The starting design was a 79-residue helical minibinder set against a GlcG/HbpS family heme-binding protein from Pseudomonadota.

Target sequence: MTGNQSLLTERSIDAQTATRLIEVAEDGAREIGARVSIAVVDHGGHLVAFRRMDGAYPGSIEASIGKARSCAGFRTPLAQFGKMAEHQSWLGNLPGLIPLGGAVPLWTGEPNESDFVGAVSVSGHTEDTEQQLAERAAQAFRV

Starting binder sequence: SEEEERRRIAREVRKRLRERLEKKGVNEDNIETYIGALALMERVQVEQGEPIEAYIEVARLMLSHILSDEEFDEAMADI

Here is the predicted structure of the unmutated complex.
Amino acid sequence: MTGNQSLLTERSIDAQTATRLIEVAEDGAREIGARVSIAVVDHGGHLVAFRRMDGAYPGSIEASIGKARSCAGFRTPLAQFGKMAEHQSWLGNLPGLIPLGGAVPLWTGEPNESDFVGAVSVSGHTEDTEQQLAERAAQAFRV
Amino acid sequence: SEEEERRRIAREVRKRLRERLEKKGVNEDNIETYIGALALMERVQVEQGEPIEAYIEVARLMLSHILSDEEFDEAMADI
């Protein structure tokens, strides 16, 4: 046996890098006076790092964690589903999908041609701002 | 029936998109995630009575970070 037959190997973002992405999103939020919660999950959608800025609404905590997990499950920026859900309400019945923008997948290189390693999300502001802050954090991710 | 035809078209859509994603060099694990999500969406969509055009639109938007509109249209030619 080669040692790979019954087991999978997956790569995920580490805690130090996840914390750096959170700082990038937090800096972006401060620039516009926003108070948000920021979550980073691993390849399996499990929480790696989280920060609630002082003043972020408590509801933003679970929203950010849930959106990061949802984004990881579909490996698709949630803004795409948020736009669809405005006209296709059946998306709200999809198990595991939170069809609200504010989360993006993390790639080791070019999206989809490289490894998927996690997701980053932002909650606590308008949907467009949350998505832009998540995108800003993801753009700072380098392997 | 109309339902059978919608399911046939949805399967053809997924088959063509799988082939296009493979050609573009998308990792197999990611391909399985996207195709699996589209299959799940078809089952929910059929239960809600939505037209097949809504399914194709969902597929286009879901994959828009990977495939341009032109690439998607090429994959869907003659559907």

Binder helix 2 laid T33, A37, L40, M41 and V44 across a largely hydrophobic surface that included target F74, F81, W90, L94 and P95. From helix 3, V58, L61 and M62 covered target F81, M84 and W90. At a more polar edge, binder N27, D29, N30 and Y34 engaged target R75 and N112, while binder S64 and H65 hydrogen-bonded to target Q80.

All structures and changes in binding were computed, not measured experimentally. Each step mutated the baseline, meaning the best binder up to that point.

## Step 1: T33D and V58M

Predicted affinity fell sharply with T33D and V58M. Binder T33 had rested against target F74 and R75, and V58 against target M84 and W90, but the mutant could not be placed reliably. A carboxylate beside an aromatic ring, or a longer chain at position 58, may have been poorly tolerated.

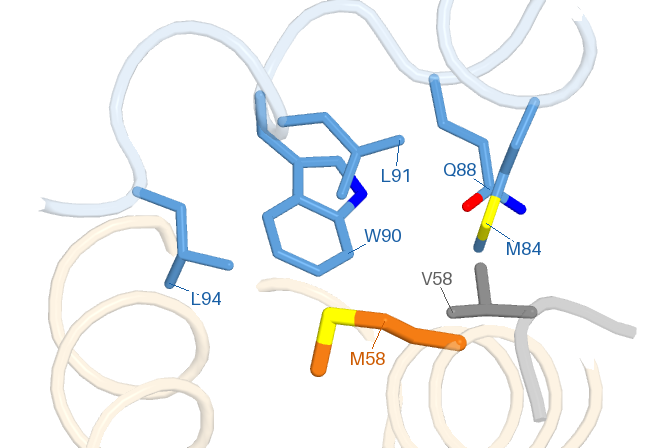
V58M is shown near target M84, Q88, W90, L91 and L94, with the old side chain gray, the new one orange and target residues blue. Here and below, any dashes link polar atoms that lie close in one sampled model; the description keeps to bonds found in a majority of the models.

## Step 2: D29V and A54L

D29V with A54L also caused a large fall in predicted affinity, leaving the binding mode uncertain. Valine could not keep the salt bridge from binder D29 to target R75, and leucine added bulk on helix 3 where A54 had only grazed target Q88. Either could have been responsible.

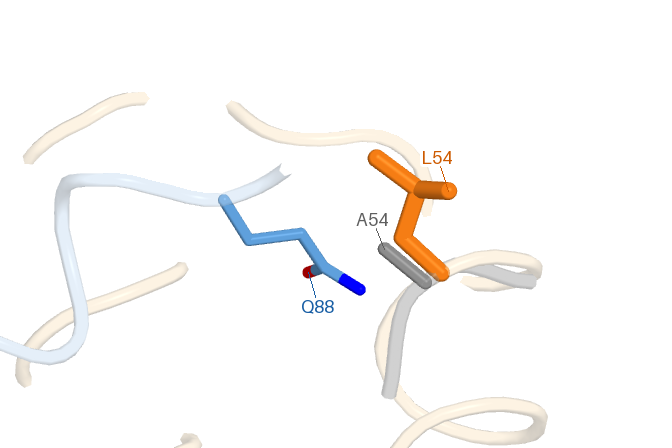
A54L is shown beside target Q88.

## Step 3: Y34L and A54N

Combining Y34L and A54N lowered predicted affinity, and no dependable complex emerged. Binder Y34 had both lain against and hydrogen-bonded to target R75 and N112. Losing its ring and hydroxyl was a plausible cause, although this step did not separate that loss from A54N.

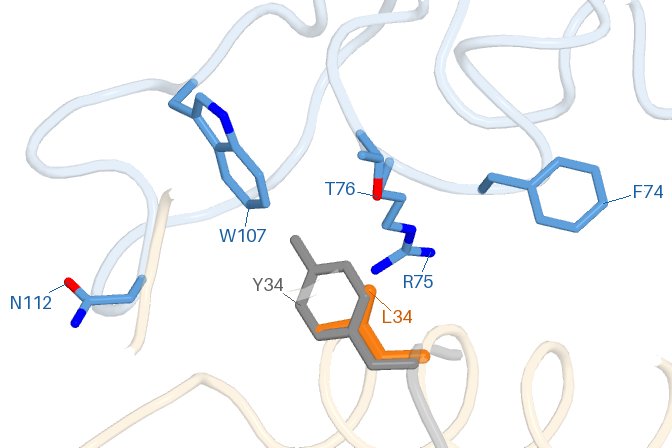
Y34L is shown with target F74, R75, T76, W107 and N112.

## Step 4: V58H and S64R

With V58H and S64R, predicted affinity dropped steeply and the binder's position became unclear. Histidine put a polar ring where valine had met target M84 and W90. Arginine replaced a small loop residue hydrogen-bonded to target Q80, so either site may have been crowded.

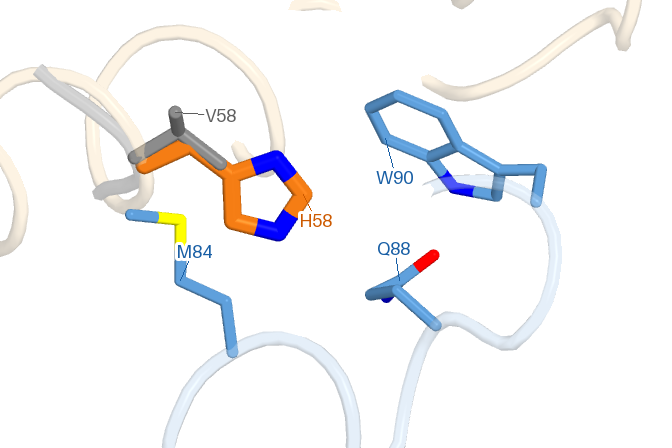
V58H is shown with target M84, Q88 and W90.

## Step 5: N30H and Y34T

The pair N30H and Y34T greatly reduced predicted affinity. Binder N30 had hydrogen-bonded to target R75 and touched target W107, one helical turn from binder Y34. The mutant gave no trustworthy arrangement, perhaps because neither replacement could reproduce this polar network.

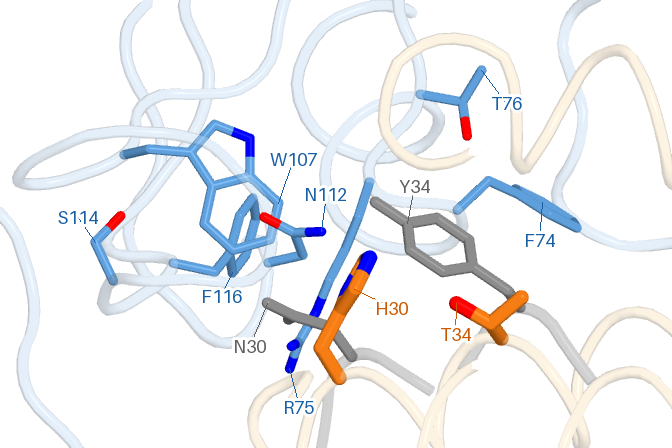
N30H and Y34T are shown among target F74, R75, T76, W107, N112, S114 and F116.

## Step 6: D29H

Predicted affinity fell with D29H alone, and the complex was no longer modelled with confidence. Histidine lacks the negative charge that had paired with target R75, suggesting that the salt bridge helped seat the starting design, which remained the baseline.

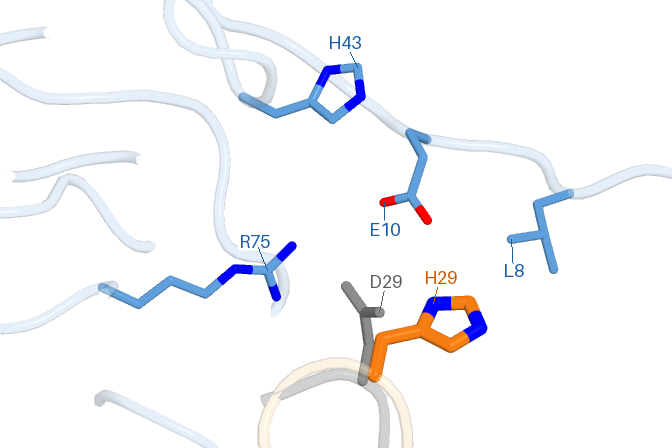
D29H is shown with target L8, E10, H43 and R75.

## Step 7: T33V and L61M

Predicted affinity rose sharply with T33V and L61M, and both entered the baseline. Binder V33 kept threonine's contacts with target F74 and R75, with a methyl replacing the hydroxyl. Binder M61 retained target M84, reached target Q80 and hydrogen-bonded to it through the binder backbone.

Elsewhere, the backbone of binder M62 also bonded to target Q80, and binder N27 and V44 gained contact with target E113 and N93, respectively. A more hydrophobic partner for target F74 and better seating of helix 3 may both have contributed.

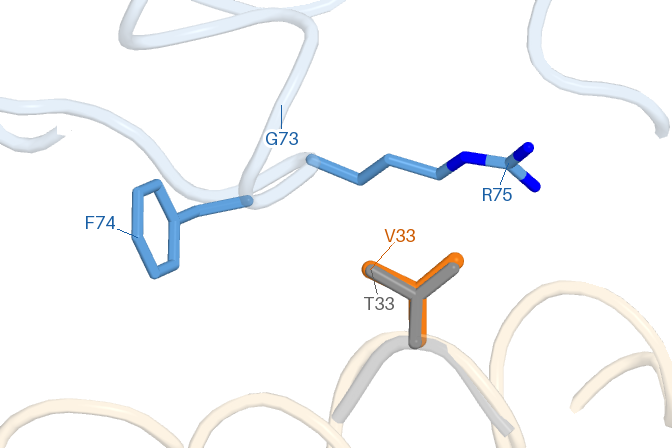
T33V is shown with target G73, F74 and R75.

## Step 8: M62F

M62F raised predicted affinity and was carried forward. The methionine had leaned on target F81, whereas phenylalanine spanned target T76, F81 and M84. The broad, rigid ring probably filled this site better, outweighing the loss of binder V58's contact with target L91, and of binder H65's contact with target P77 and hydrogen bond to target Q80.

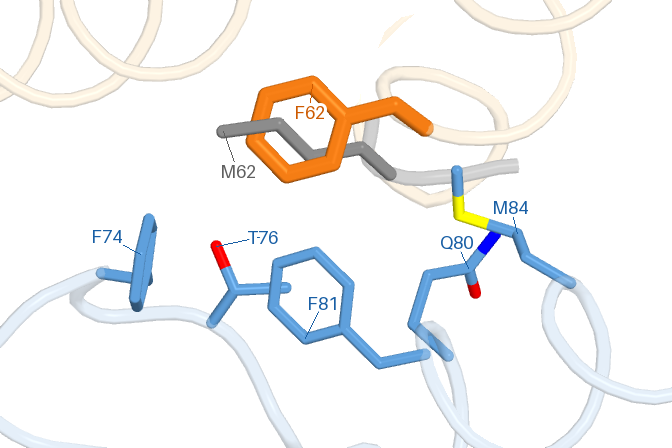
M62F is shown among target F74, T76, Q80, F81 and M84.

## Step 9: K24D and Q48V

K24D and Q48V together brought predicted affinity down. Binder position 24, on helix 1, still only brushed target E113, and position 48 still met target W90, while binder H65 regained its bond to target Q80. These contacts did not explain the fall, though repulsion between binder D24 and target E113 was possible.

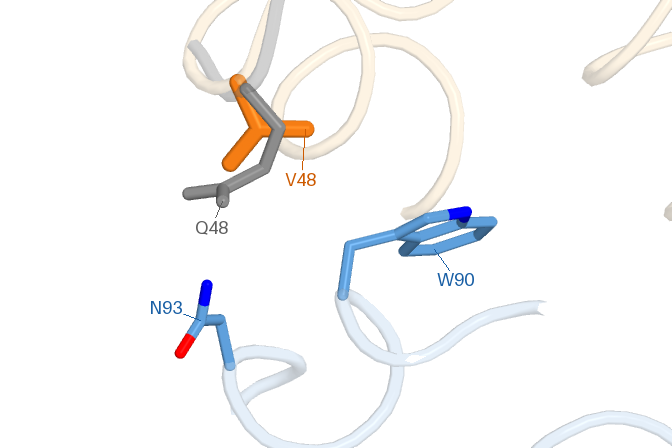
Q48V is shown with target W90 and N93.

## Step 10: E22R

E22R left predicted affinity essentially unchanged and was not retained. Neither side chain at this helix 1 position made lasting contact with the target, which probably explained why a charge reversal was tolerated.

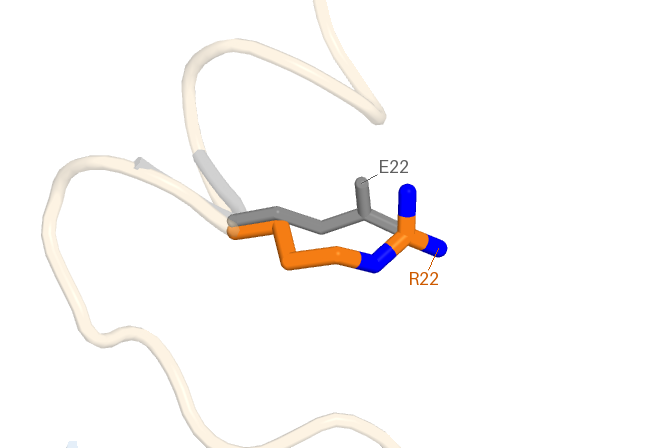
E22R is shown with no target residue near enough to draw.

## Step 11: N27Y and V33L

Predicted affinity declined with N27Y and V33L. Binder Y27 kept the backbone pairing with target N112 but exchanged a hydrogen bond to target D115 for one to the backbone of target E113. Binder L33 still met target F74 and R75. Nearby, binder N30 lost its bonds to the backbone of target N112 and S114, and binder Y34 no longer rested against target R75. One or both larger residues may have displaced this edge.

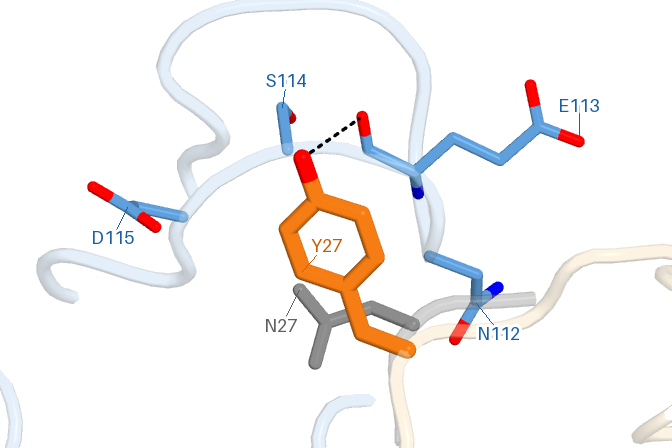
N27Y is shown with target N112, E113, S114 and D115.

## Step 12: M61K and F62Q

M61K with F62Q produced a steep fall in predicted affinity, with no reliable docking. The original pair had covered target T76, F81 and M84. Burying a charge and an amide on that mostly nonpolar patch would probably be costly.

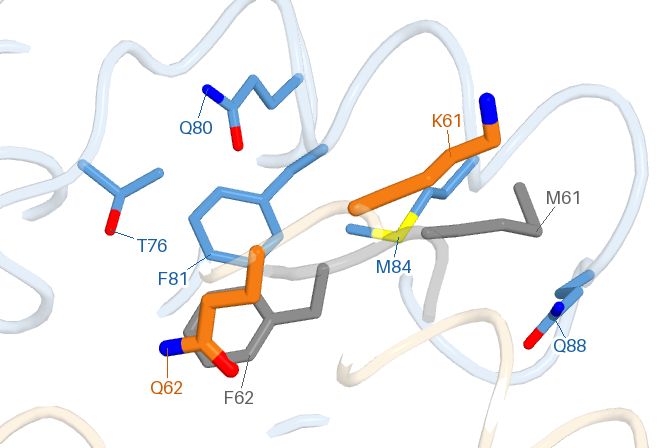
F62Q and M61K are shown with target T76, Q80, F81, M84 and Q88.

## Step 13: F62L

The single mutation F62L lowered predicted affinity greatly. Leucine kept target T76 and F81 but missed target M84, and binder M61 lost its backbone bond to target Q80. New contacts from binder V58 and H65 did not compensate. Hydrophobicity alone seemed insufficient here, as both phenylalanine and methionine reach farther than leucine.

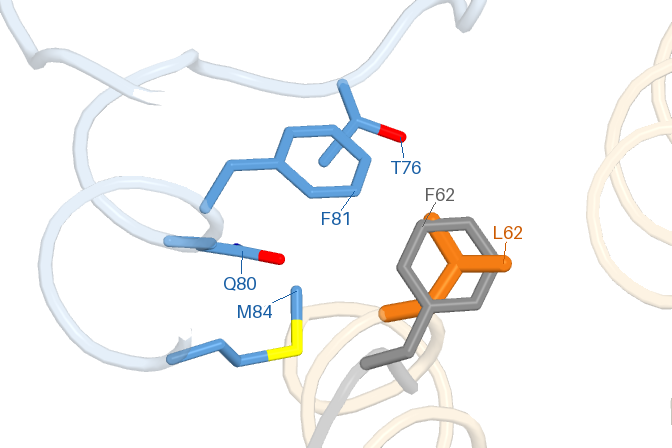
F62L is shown with target T76, Q80, F81 and M84.

## Step 14: N27L

With N27L, predicted affinity held about level, and the baseline was kept. Leucine gave up the hydrogen bond to target D115, lay against target E113 and S114, and preserved the backbone pairing with target N112. Among other shifts, binder D29 regained its salt bridge to target R75. The backbone at position 27 may have mattered more than its side chain.

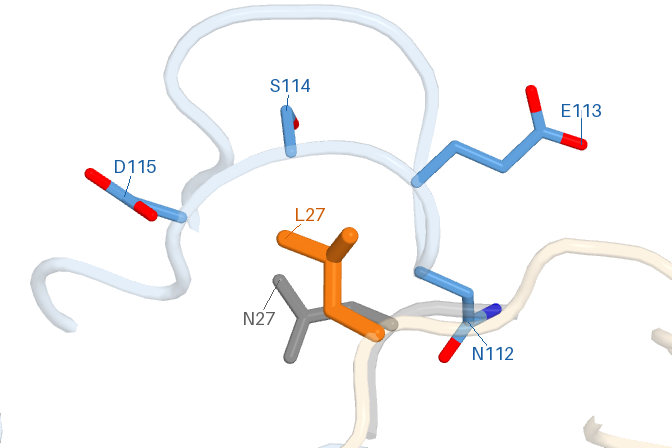
N27L is shown with target N112, E113, S114 and D115.

## Step 15: E50P and M61Q

Introducing E50P and M61Q reduced predicted affinity. Binder Q61 reproduced methionine's contacts with target Q80 and M84, but binder positions 50 and 48 both lost touch with target W90. Proline may have reshaped the loop, although glutamine's polarity could also have counted.

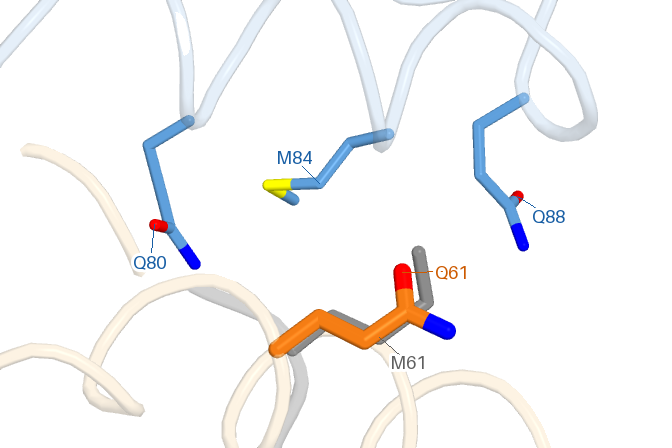
M61Q is shown with target Q80, M84 and Q88.

## Step 16: A37Y and L40F

Predicted affinity fell far below the baseline with A37Y and L40F, and no convincing complex was obtained. Binder A37 had sat against target F74, and L40 against target L94 and P95. This face of helix 2 probably lacked room for one or both rings.

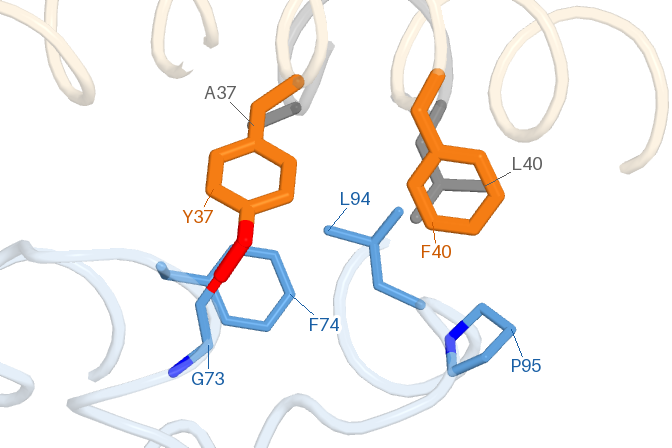
A37Y and L40F are shown with target G73, F74, L94 and P95.

## Step 17: Q45A and A54N

Q45A and A54N increased predicted affinity, and both were kept. Binder A45 maintained contact with target W90, while N54 reached target Q88, which alanine had not steadily touched. Binder Q48 and H65 gained hydrogen bonds to target N93 and Q80, respectively, and binder V58 recovered target L91. Neither mutation could be credited alone, but the result suggested that Y34L had been the liability in step 3.

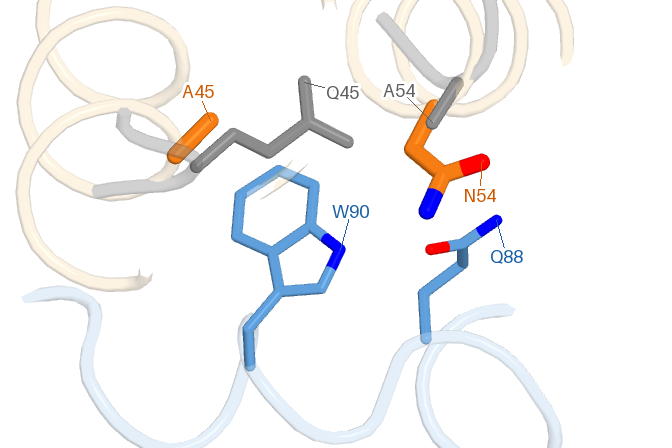
Q45A and A54N are shown with target Q88 and W90.

## The resulting design

The best design carried T33V, Q45A, A54N, L61M and M62F, and its predicted affinity was far above the start's, with a confidently modelled interface.

Final binder sequence: SEEEERRRIAREVRKRLRERLEKKGVNEDNIEVYIGALALMERVAVEQGEPIENYIEVARMFLSHILSDEEFDEAMADI

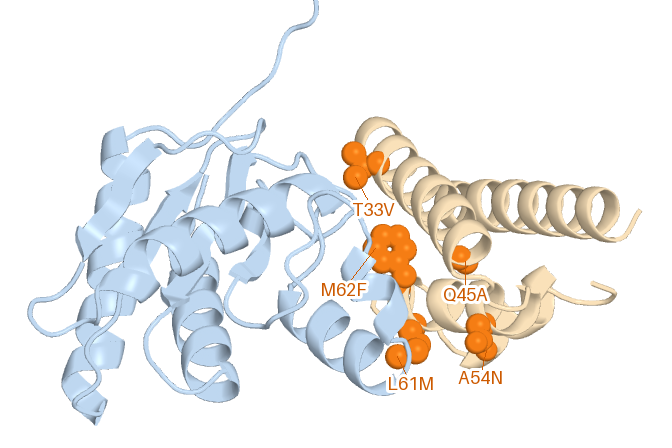
The final complex is shown with the target pale blue, the binder pale orange and side chains that differ from the start as orange spheres.

The predictions favored a closely fitted hydrophobic face. On the binder, that meant compact V33 and A37 against target F74, nonpolar L40, M41, V44 and V58 around target W90 and L94, and flexible M61 beside target M84. The clearest single preference was for an aromatic ring at binder position 62, spanning target T76, F81 and M84.

Around this core, they favored binder N30 and Y34 hydrogen-bonding to target R75 and N112, a backbone pairing at position 27, and polar Q48, N54 and H65 facing target N93, Q88 and Q80, with a small residue at binder position 45. Leucine at 62 was disfavored, as was replacing the acid at 29 in the starting design. On the weaker evidence of paired mutations, the predictions also argued against charged or polar replacements in the core, extra bulk at binder positions 33, 37, 40 and 58, proline at 50, and loss of the tyrosine at 34.